# Designing a minibinder against an Enterococcus DUF4130 domain-containing protein

Target sequence: MVWMKETIDILEYDGTLAGFYTVIDLSFRRHQFPAVVLNPVTTENNLFPPEWIKTDEKKAAKIGRRLREVLTPNNYVFLHDGFNTSLENKETYLLHALHIALDTKDHLQNFIGKPEILALDTAIRALYGEAHQYKGFVRFEYVEDVLFATITPKHYCLPYICPHFAKRYPKEKVMIYDETHQLLACMENGGYRLLENITLPEDQFLQGNDIVGAQWRAFLEGVTIKERINPEAQRNHLPLRFRSQMTEFQ

Starting binder: MTPAEKYLEELRRKLEQFKESGDPEDFRRFLQAFRTFYFSIDDDDISDDELDELFDLFDEVLRSR

The predicted pose of the binder on its target:
Amino acid sequence: MVWMKETIDILEYDGTLAGFYTVIDLSFRRHQFPAVVLNPVTTENNLFPPEWIKTDEKKAAKIGRRLREVLTPNNYVFLHDGFNTSLENKETYLLHALHIALDTKDHLQNFIGKPEILALDTAIRALYGEAHQYKGFVRFEYVEDVLFATITPKHYCLPYICPHFAKRYPKEKVMIYDETHQLLACMENGGYRLLENITLPEDQFLQGNDIVGAQWRAFLEGVTIKERINPEAQRNHLPLRFRSQMTEFQ
Amino acid sequence: MTPAEKYLEELRRKLEQFKESGDPEDFRRFLQAFRTFYFSIDDDDISDDELDELFDLFDEVLRSR
Repeated sequence: MVWMKETIDILEYDGTLAGFYTVIDLSFRRHQFPAVVLNPVTTENNLFPPEWIKTDEKKAAKIGRRLREVLTPNNYVFLHDGFNTSLENKETYLLHALHIALDTKDHLQNFIGKPEILALDTAIRALYGEAHQYKGFVRFEYVEDVLFATITPKHYCLPYICPHFAKRYPKEKVMIYDETHQLLACMENGGYRLLENITLPEDQFLQGNDIVGAQWRAFLEGVTIKERINPEAQRNHLPLRFRSQMTEFQ
Repeated sequence: MTPAEKYLEELRRKLEQFKESGDPEDFRRFLQAFRTFYFSIDDDDISDDELDELFDLFDEVLRSR
């Protein structure tokens, strides 16, 4: 079967990794390279309405496991870093880069002669630069025994800064809120967890207003409950021999 | 025929085509079909025996290079 290179399918998904994995599953099932637009704001103004792709957790888990098993560690990381960038239309570039990665065991970084790889590599370098900047300049305040900070990054860089601050403040409860992505990092005992779709209480909290102290404590209790919901670990269950052979054919 | 049986029959045919031709393009066509199948088929739609055959075909195409 031949994959269609010049398809103008516009897909929309929820912007999550599981949603993108659902798009990957669909792409393989359809033999197509769709264009994707992130939910939700821009779709109201499109002349070509997108097809909404509902996240399918079962298909997403399948794709995540199989990608982990067949990609080299370097190329797995490259593609996931690319997903965490703010590169416009990154999903199309990532689908093309995935097919390159399936055809080689060389580092994707060695293919910057291909426009999709150059764009992803450039965006990934910008992501790392932004993360490095935040490691030096995050401003913490104590709020109810928690070191708390808010950031507004362009890239999905919070996972890249968490190990640094978890290690730096191992005896503290540390929280960093990414306002751009509604993402909260909770750091304690040298580890960290990320919670999605978090809305902060009103800003006057952060100025020590006693009236809103109860609202902050309720927020912290709600975060603690969400923190206990264990993220399912994706596991490779195919033999390493099979994974190695799938990446060696070049 | 189930979708898995259809894909496996296609893979067997492509494997034999590559074994006869020795053409690198037939090898690439096999791998593209293999990957399309492997990433599109759901866990509930392939038996353990079918999965074993899939791996056996992959191993055989590599031995036939």

All structures here are computed, and the effect of each edit is inferred from those predictions rather than measured.

## The second helix and the following loop

Q: What happens when the binder takes F to V at position 34 and D to E at position 42?

A: Predicted binding is much weaker, with no reliable placement on the target. In the starting design, F34 rests against target M246, and loop residue D42 forms salt bridges with target R29, K59 and K62, close to the like-charged D25. Either the lost ring or the longer acid could be responsible.

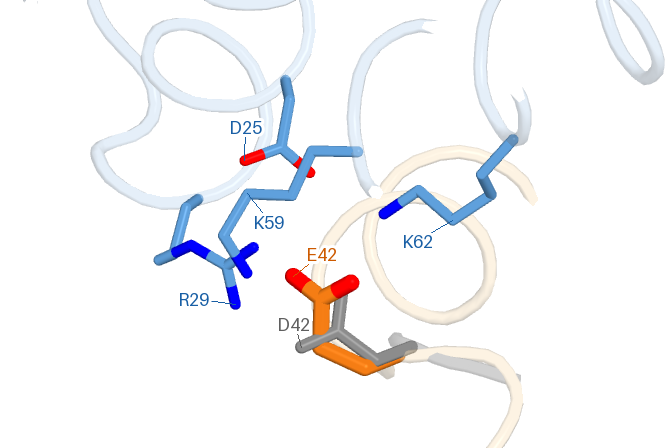
D to E at position 42, overlaid on the earlier pose near target D25, R29, K59 and K62, with the old side chain gray, the new one orange and target residues blue. Dashes in these pictures mark polar contacts in a single prediction; a bond that most other predictions lack is treated as absent in the text.

Q: How does Y to H at position 38 fare?

A: The modelled interface deteriorates, and the binder's position becomes uncertain. Y38 lies against target R66 and V70 and hydrogen-bonds to E69. Histidine's smaller, more polar ring probably covers this patch less well.

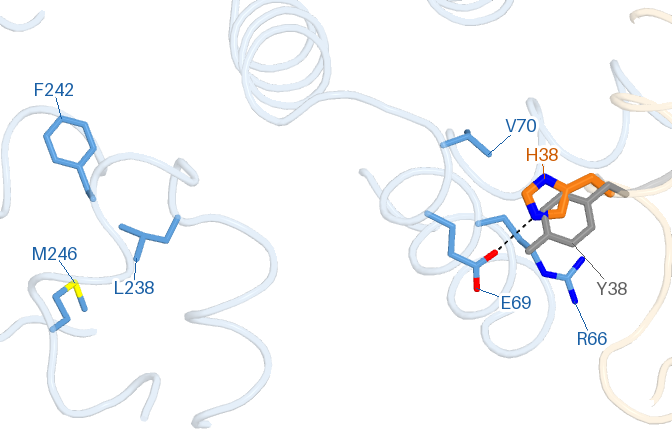
Y to H at position 38, with target R66, E69, V70, L238, F242 and M246.

Q: What about D to T at position 42, F to V at position 55 and L to Q at position 62?

A: Computed binding falls sharply, and no dependable pose emerges. Threonine removes the charge facing the target's basic patch. In the third helix, valine replaces a ring touching target F242, and glutamine replaces a leucine grazing target Q245. Their effects cannot be separated.

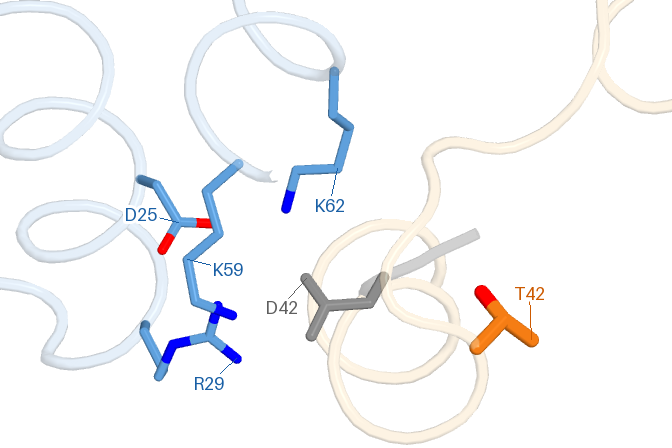
D to T at position 42, overlaid on the earlier pose near target D25, R29, K59 and K62.

Q: What follows from Q to D at position 32 with I to S at position 41?

A: Predicted binding is about the same, so the starting design remains the running best. D32 gains hydrogen bonds to target W3 and H31. S41 keeps the backbone hydrogen bond to target R66 and adds another to K62. Exposed polar groups can also bond with water, which may explain the lack of benefit.

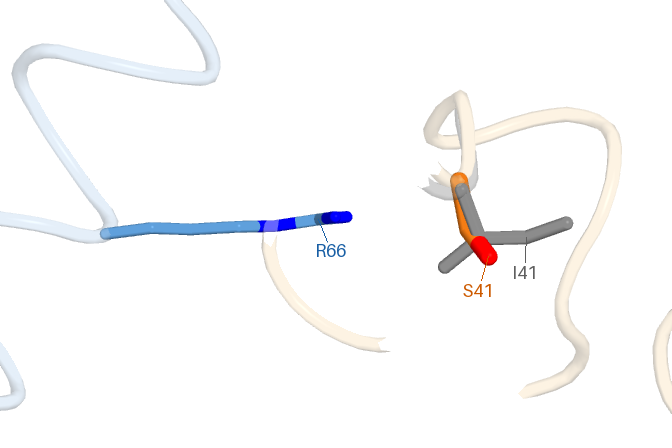
I to S at position 41, with target R66.

## Along the binder's helices

Q: What do K to P at position 14, F to S at position 27 and R to Q at position 65 do?

A: Computed binding hardly changes, although the binder shifts, and the edits are not kept. Position 14 has no lasting target contact before or after. F27 only brushes target F249, and R65 at the binder's end brushes E248 and F249. Losing these touches appears to cost little.

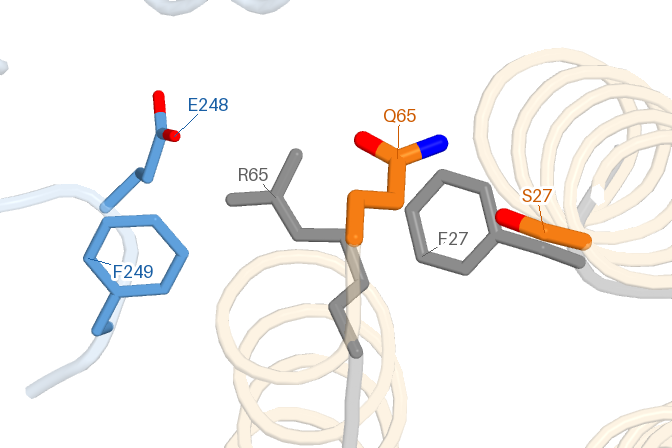
R to Q at position 65 and F to S at position 27, with target E248 and F249.

Q: How does a variant with Q to D at position 32, T to I at position 36 and F to R at position 58 compare?

A: The modelled interface improves greatly, and all three edits enter the running best. I36 meets target H31 as threonine did, but offers more nonpolar surface. Position 58 gives up its contacts with target Q245 and M246, and neither R58 nor D32 has a consistent partner. These contacts do not explain so large a gain or single out an edit.

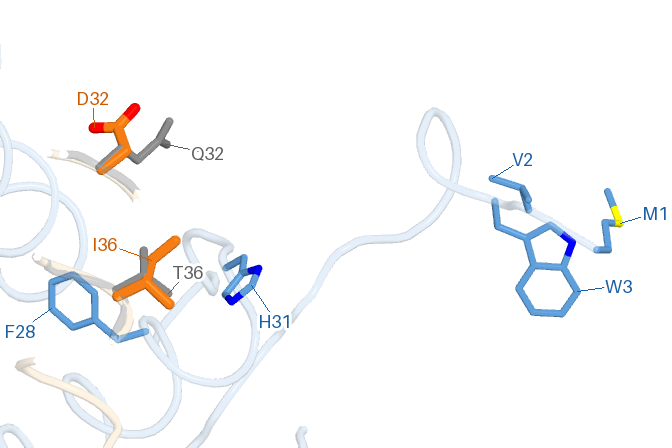
T to I at position 36 and Q to D at position 32, with target M1, V2, W3, F28 and H31.

## The nonpolar pocket and the basic patch

Q: What is the effect of F to L at position 39?

A: Predicted binding is far weaker, with no trustworthy pose. F39, in the second helix, sits among target F28, I63, R66, L67, V70 and L102. Leucine is nonpolar too, but probably cannot fill this pocket as the flat ring does.

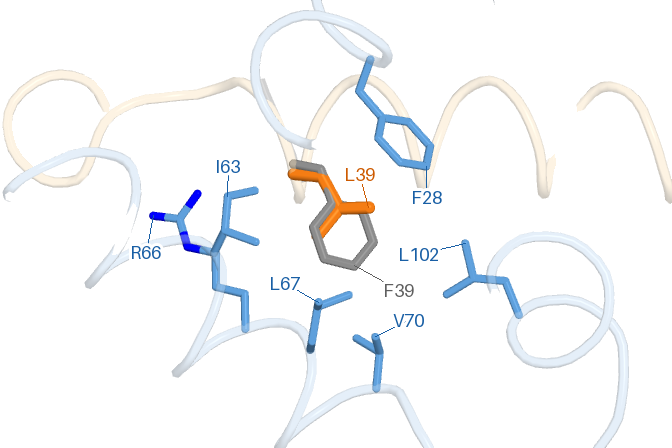
F to L at position 39, with target F28, I63, R66, L67, V70 and L102.

Q: And D to W at position 42?

A: Computed binding goes down steeply. Tryptophan lies against target K58, K59 and K62, but aspartate's salt bridges are gone, as is the one from binder D44 to target K58. Bulk seems a poor substitute for negative charge here.

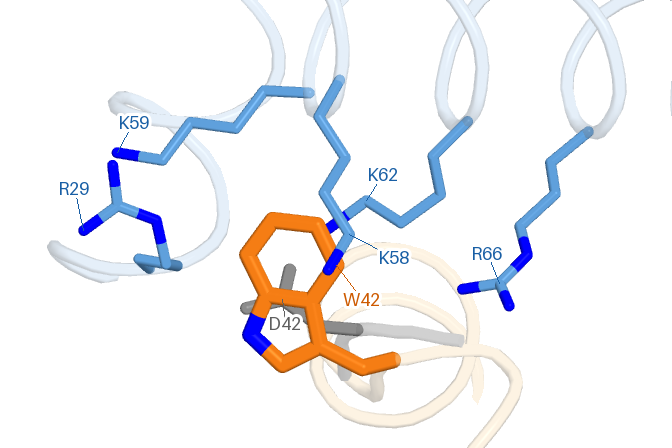
D to W at position 42, with target R29, K58, K59, K62 and R66.

Q: What comes of R to L at position 35, Y to L at position 38 and F to R at position 39?

A: The modelled interface deteriorates badly, leaving the pose unresolved. The edits remove R35's salt bridge to target D103, the ring against target R66 and V70, and the ring in the pocket. Putting a charge in that nonpolar pocket is a plausible cause, though it is not isolated.

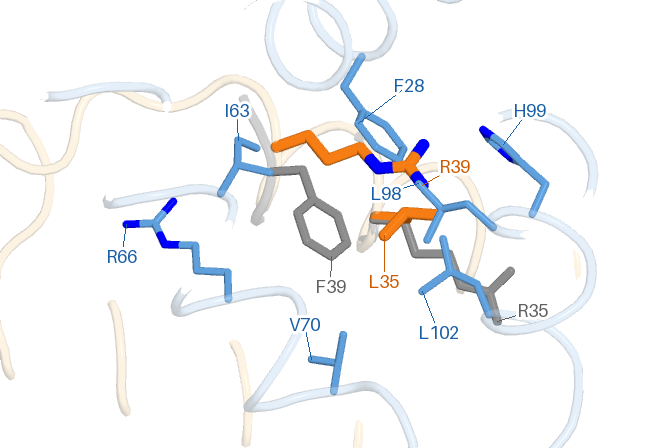
F to R at position 39 and R to L at position 35, overlaid on the earlier pose near target F28, I63, R66, V70, L98, H99 and L102.

## The faces of the second and third helices

Q: What does L to F at position 62 do?

A: Predicted binding is stronger, and the edit joins the running best. Leucine has no lasting target contact, whereas F62 lies along target D103, T104 and K105, probably anchoring the end of the third helix. Binder F34 now meets target V70, and binder R35 reaches target F28 and H99.

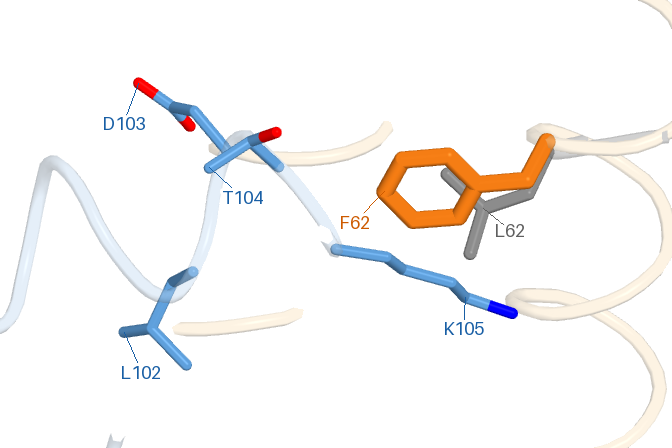
L to F at position 62, with the old binder overlaid on the new pose near target L102, D103, T104 and K105.

Q: How does F to L at position 39 fare alongside D to E at position 59?

A: Computed binding drops a long way. E59 preserves aspartate's salt bridge to target K105. L39 still touches target F28, I63 and L67 but loses R66 and L102. Given leucine's earlier result alone, an underfilled pocket is the likelier cause.

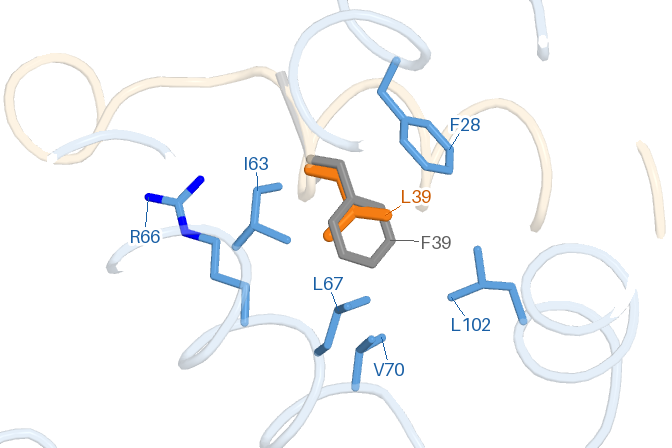
F to L at position 39, with target F28, I63, R66, L67, V70 and L102.

Q: What about R to V at position 35?

A: The modelled interface deteriorates markedly. Valine touches target W3, F28 and L102 but cannot make arginine's hydrogen bonds to H99 or its salt bridge to D103. Nearby, binder F39 loses target I63. A branched, nonpolar side chain may sit badly at this partly polar rim.

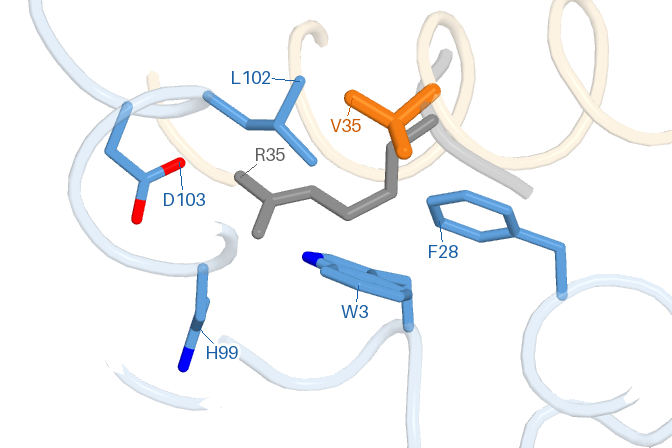
R to V at position 35, with target W3, F28, H99, L102 and D103.

Q: What happens with R to L at position 58?

A: Predicted binding is much weaker. In the running best, R58 lies against target V70 and hydrogen-bonds to the backbone of L102. Leucine finds no regular partner, the binder shifts, and binder F34 loses target V70. Arginine's reach and polar tip probably help hold the third helix in place.

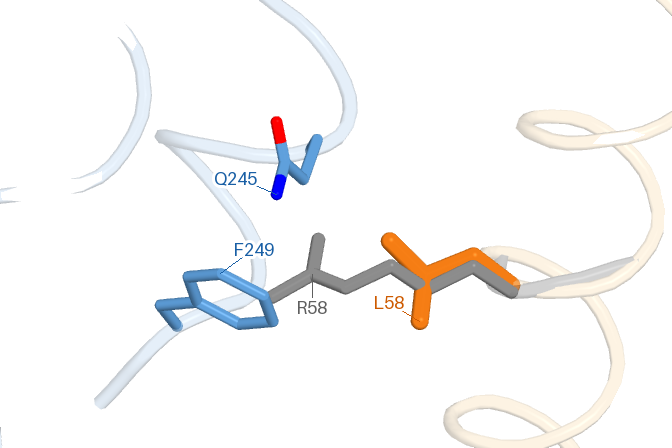
R to L at position 58, with the old binder overlaid on the new pose near target Q245 and F249.

Q: How does F to W at position 39 compare?

A: Computed binding goes down sharply. Tryptophan keeps phenylalanine's partners and adds target V70. However, binder F34 loses V70, and binder R35 and Y38 lose hydrogen bonds to target H99 and R66, respectively. The larger ring may fit only by displacing its neighbours.

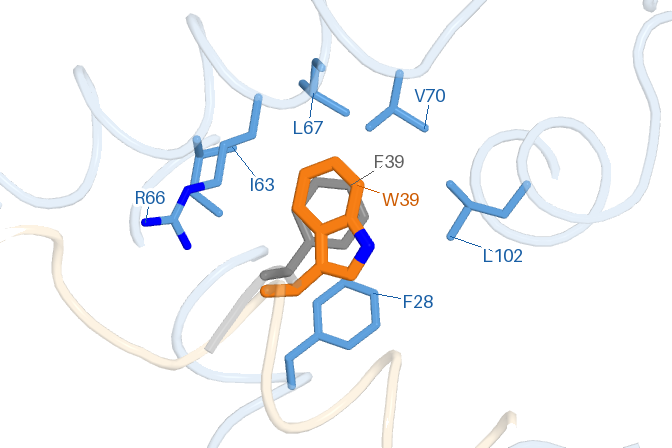
F to W at position 39, with target F28, I63, R66, L67, V70 and L102.

Q: What results from R to N at position 35 with I to L at position 46?

A: Predicted binding is essentially unchanged, and the running best stays. N35 retains only the contact with target L102, while loop position 46 loses a faint touch on target R66. Arginine's bonds to target H99 and D103 thus look dispensable in this variant. Asparagine's polarity may suit the rim better than valine, but the contacts do not settle this.

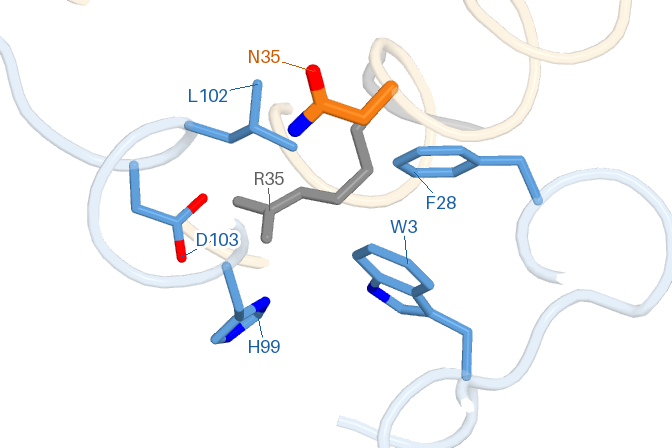
R to N at position 35, with target W3, F28, H99, L102 and D103.

Q: What do Y to F at position 38 and F to L at position 55 do?

A: The modelled interface improves, and both edits are kept. F38 gives up tyrosine's side-chain hydrogen bond to the backbone of target R66, but keeps its own backbone bond and its contacts with R66 and V70. L55 meets target E69 and V70 as phenylalanine did. Binder L51 gains contact with target R66, and binder R58 bonds to the backbone of target T104. The smaller side chains may let the helices settle closer, though neither edit can be credited alone.

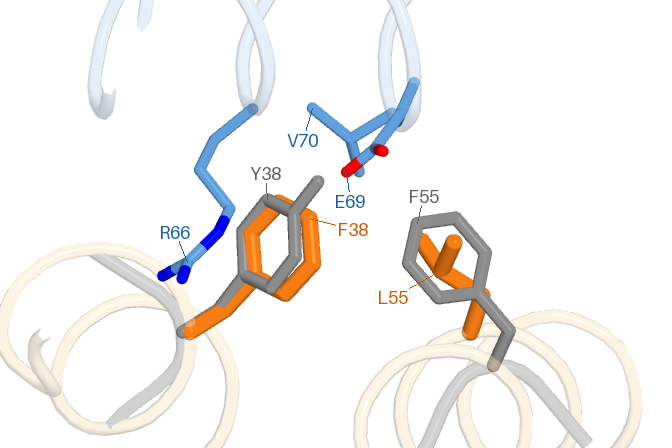
Y to F at position 38 and F to L at position 55, with target R66, E69 and V70.

## What this target wants

The best design overall carries D32, I36, F38, L55, R58 and F62. Its interface is confidently modelled, and its predicted binding is far stronger than at the start.

Final binder: MTPAEKYLEELRRKLEQFKESGDPEDFRRFLDAFRIFFFSIDDDDISDDELDELLDLRDEVFRSR

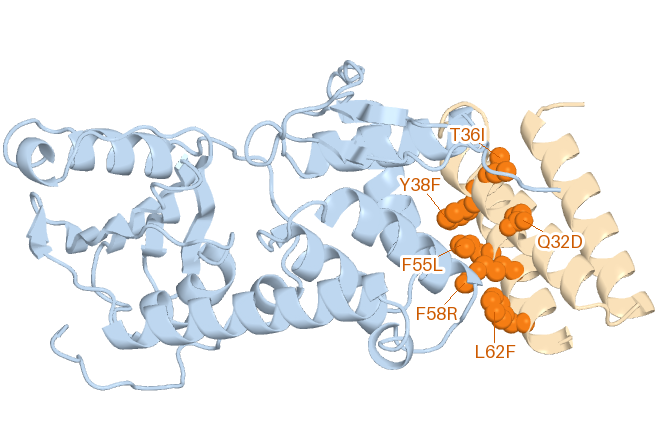
The final complex, with the target pale blue, the binder pale orange and side chains that differ from the start as orange spheres.

The predictions favor phenylalanine at binder position 39, in the pocket around target F28, I63, L67 and L102. Beside it, they favor a six-membered aromatic ring at 38 against target R66 and V70, whose hydroxyl appears optional. In the loop they favor aspartate at 42, facing target R29, K59 and K62, while binder D43 and D44 pair with further positive charges.

On the third helix, the models prefer arginine at 58, reaching the target backbone at L102 and T104, and phenylalanine at 62, along target D103 to K105. Position 35 appears to suit a polar side chain, arginine or possibly asparagine. The nonpolar I36 and L55 belong to improved variants but are never tested alone.

The predictions argue against leucine or tryptophan at 39, histidine at 38, valine at 35, leucine at 58, and trading the charge at 42 for bulk.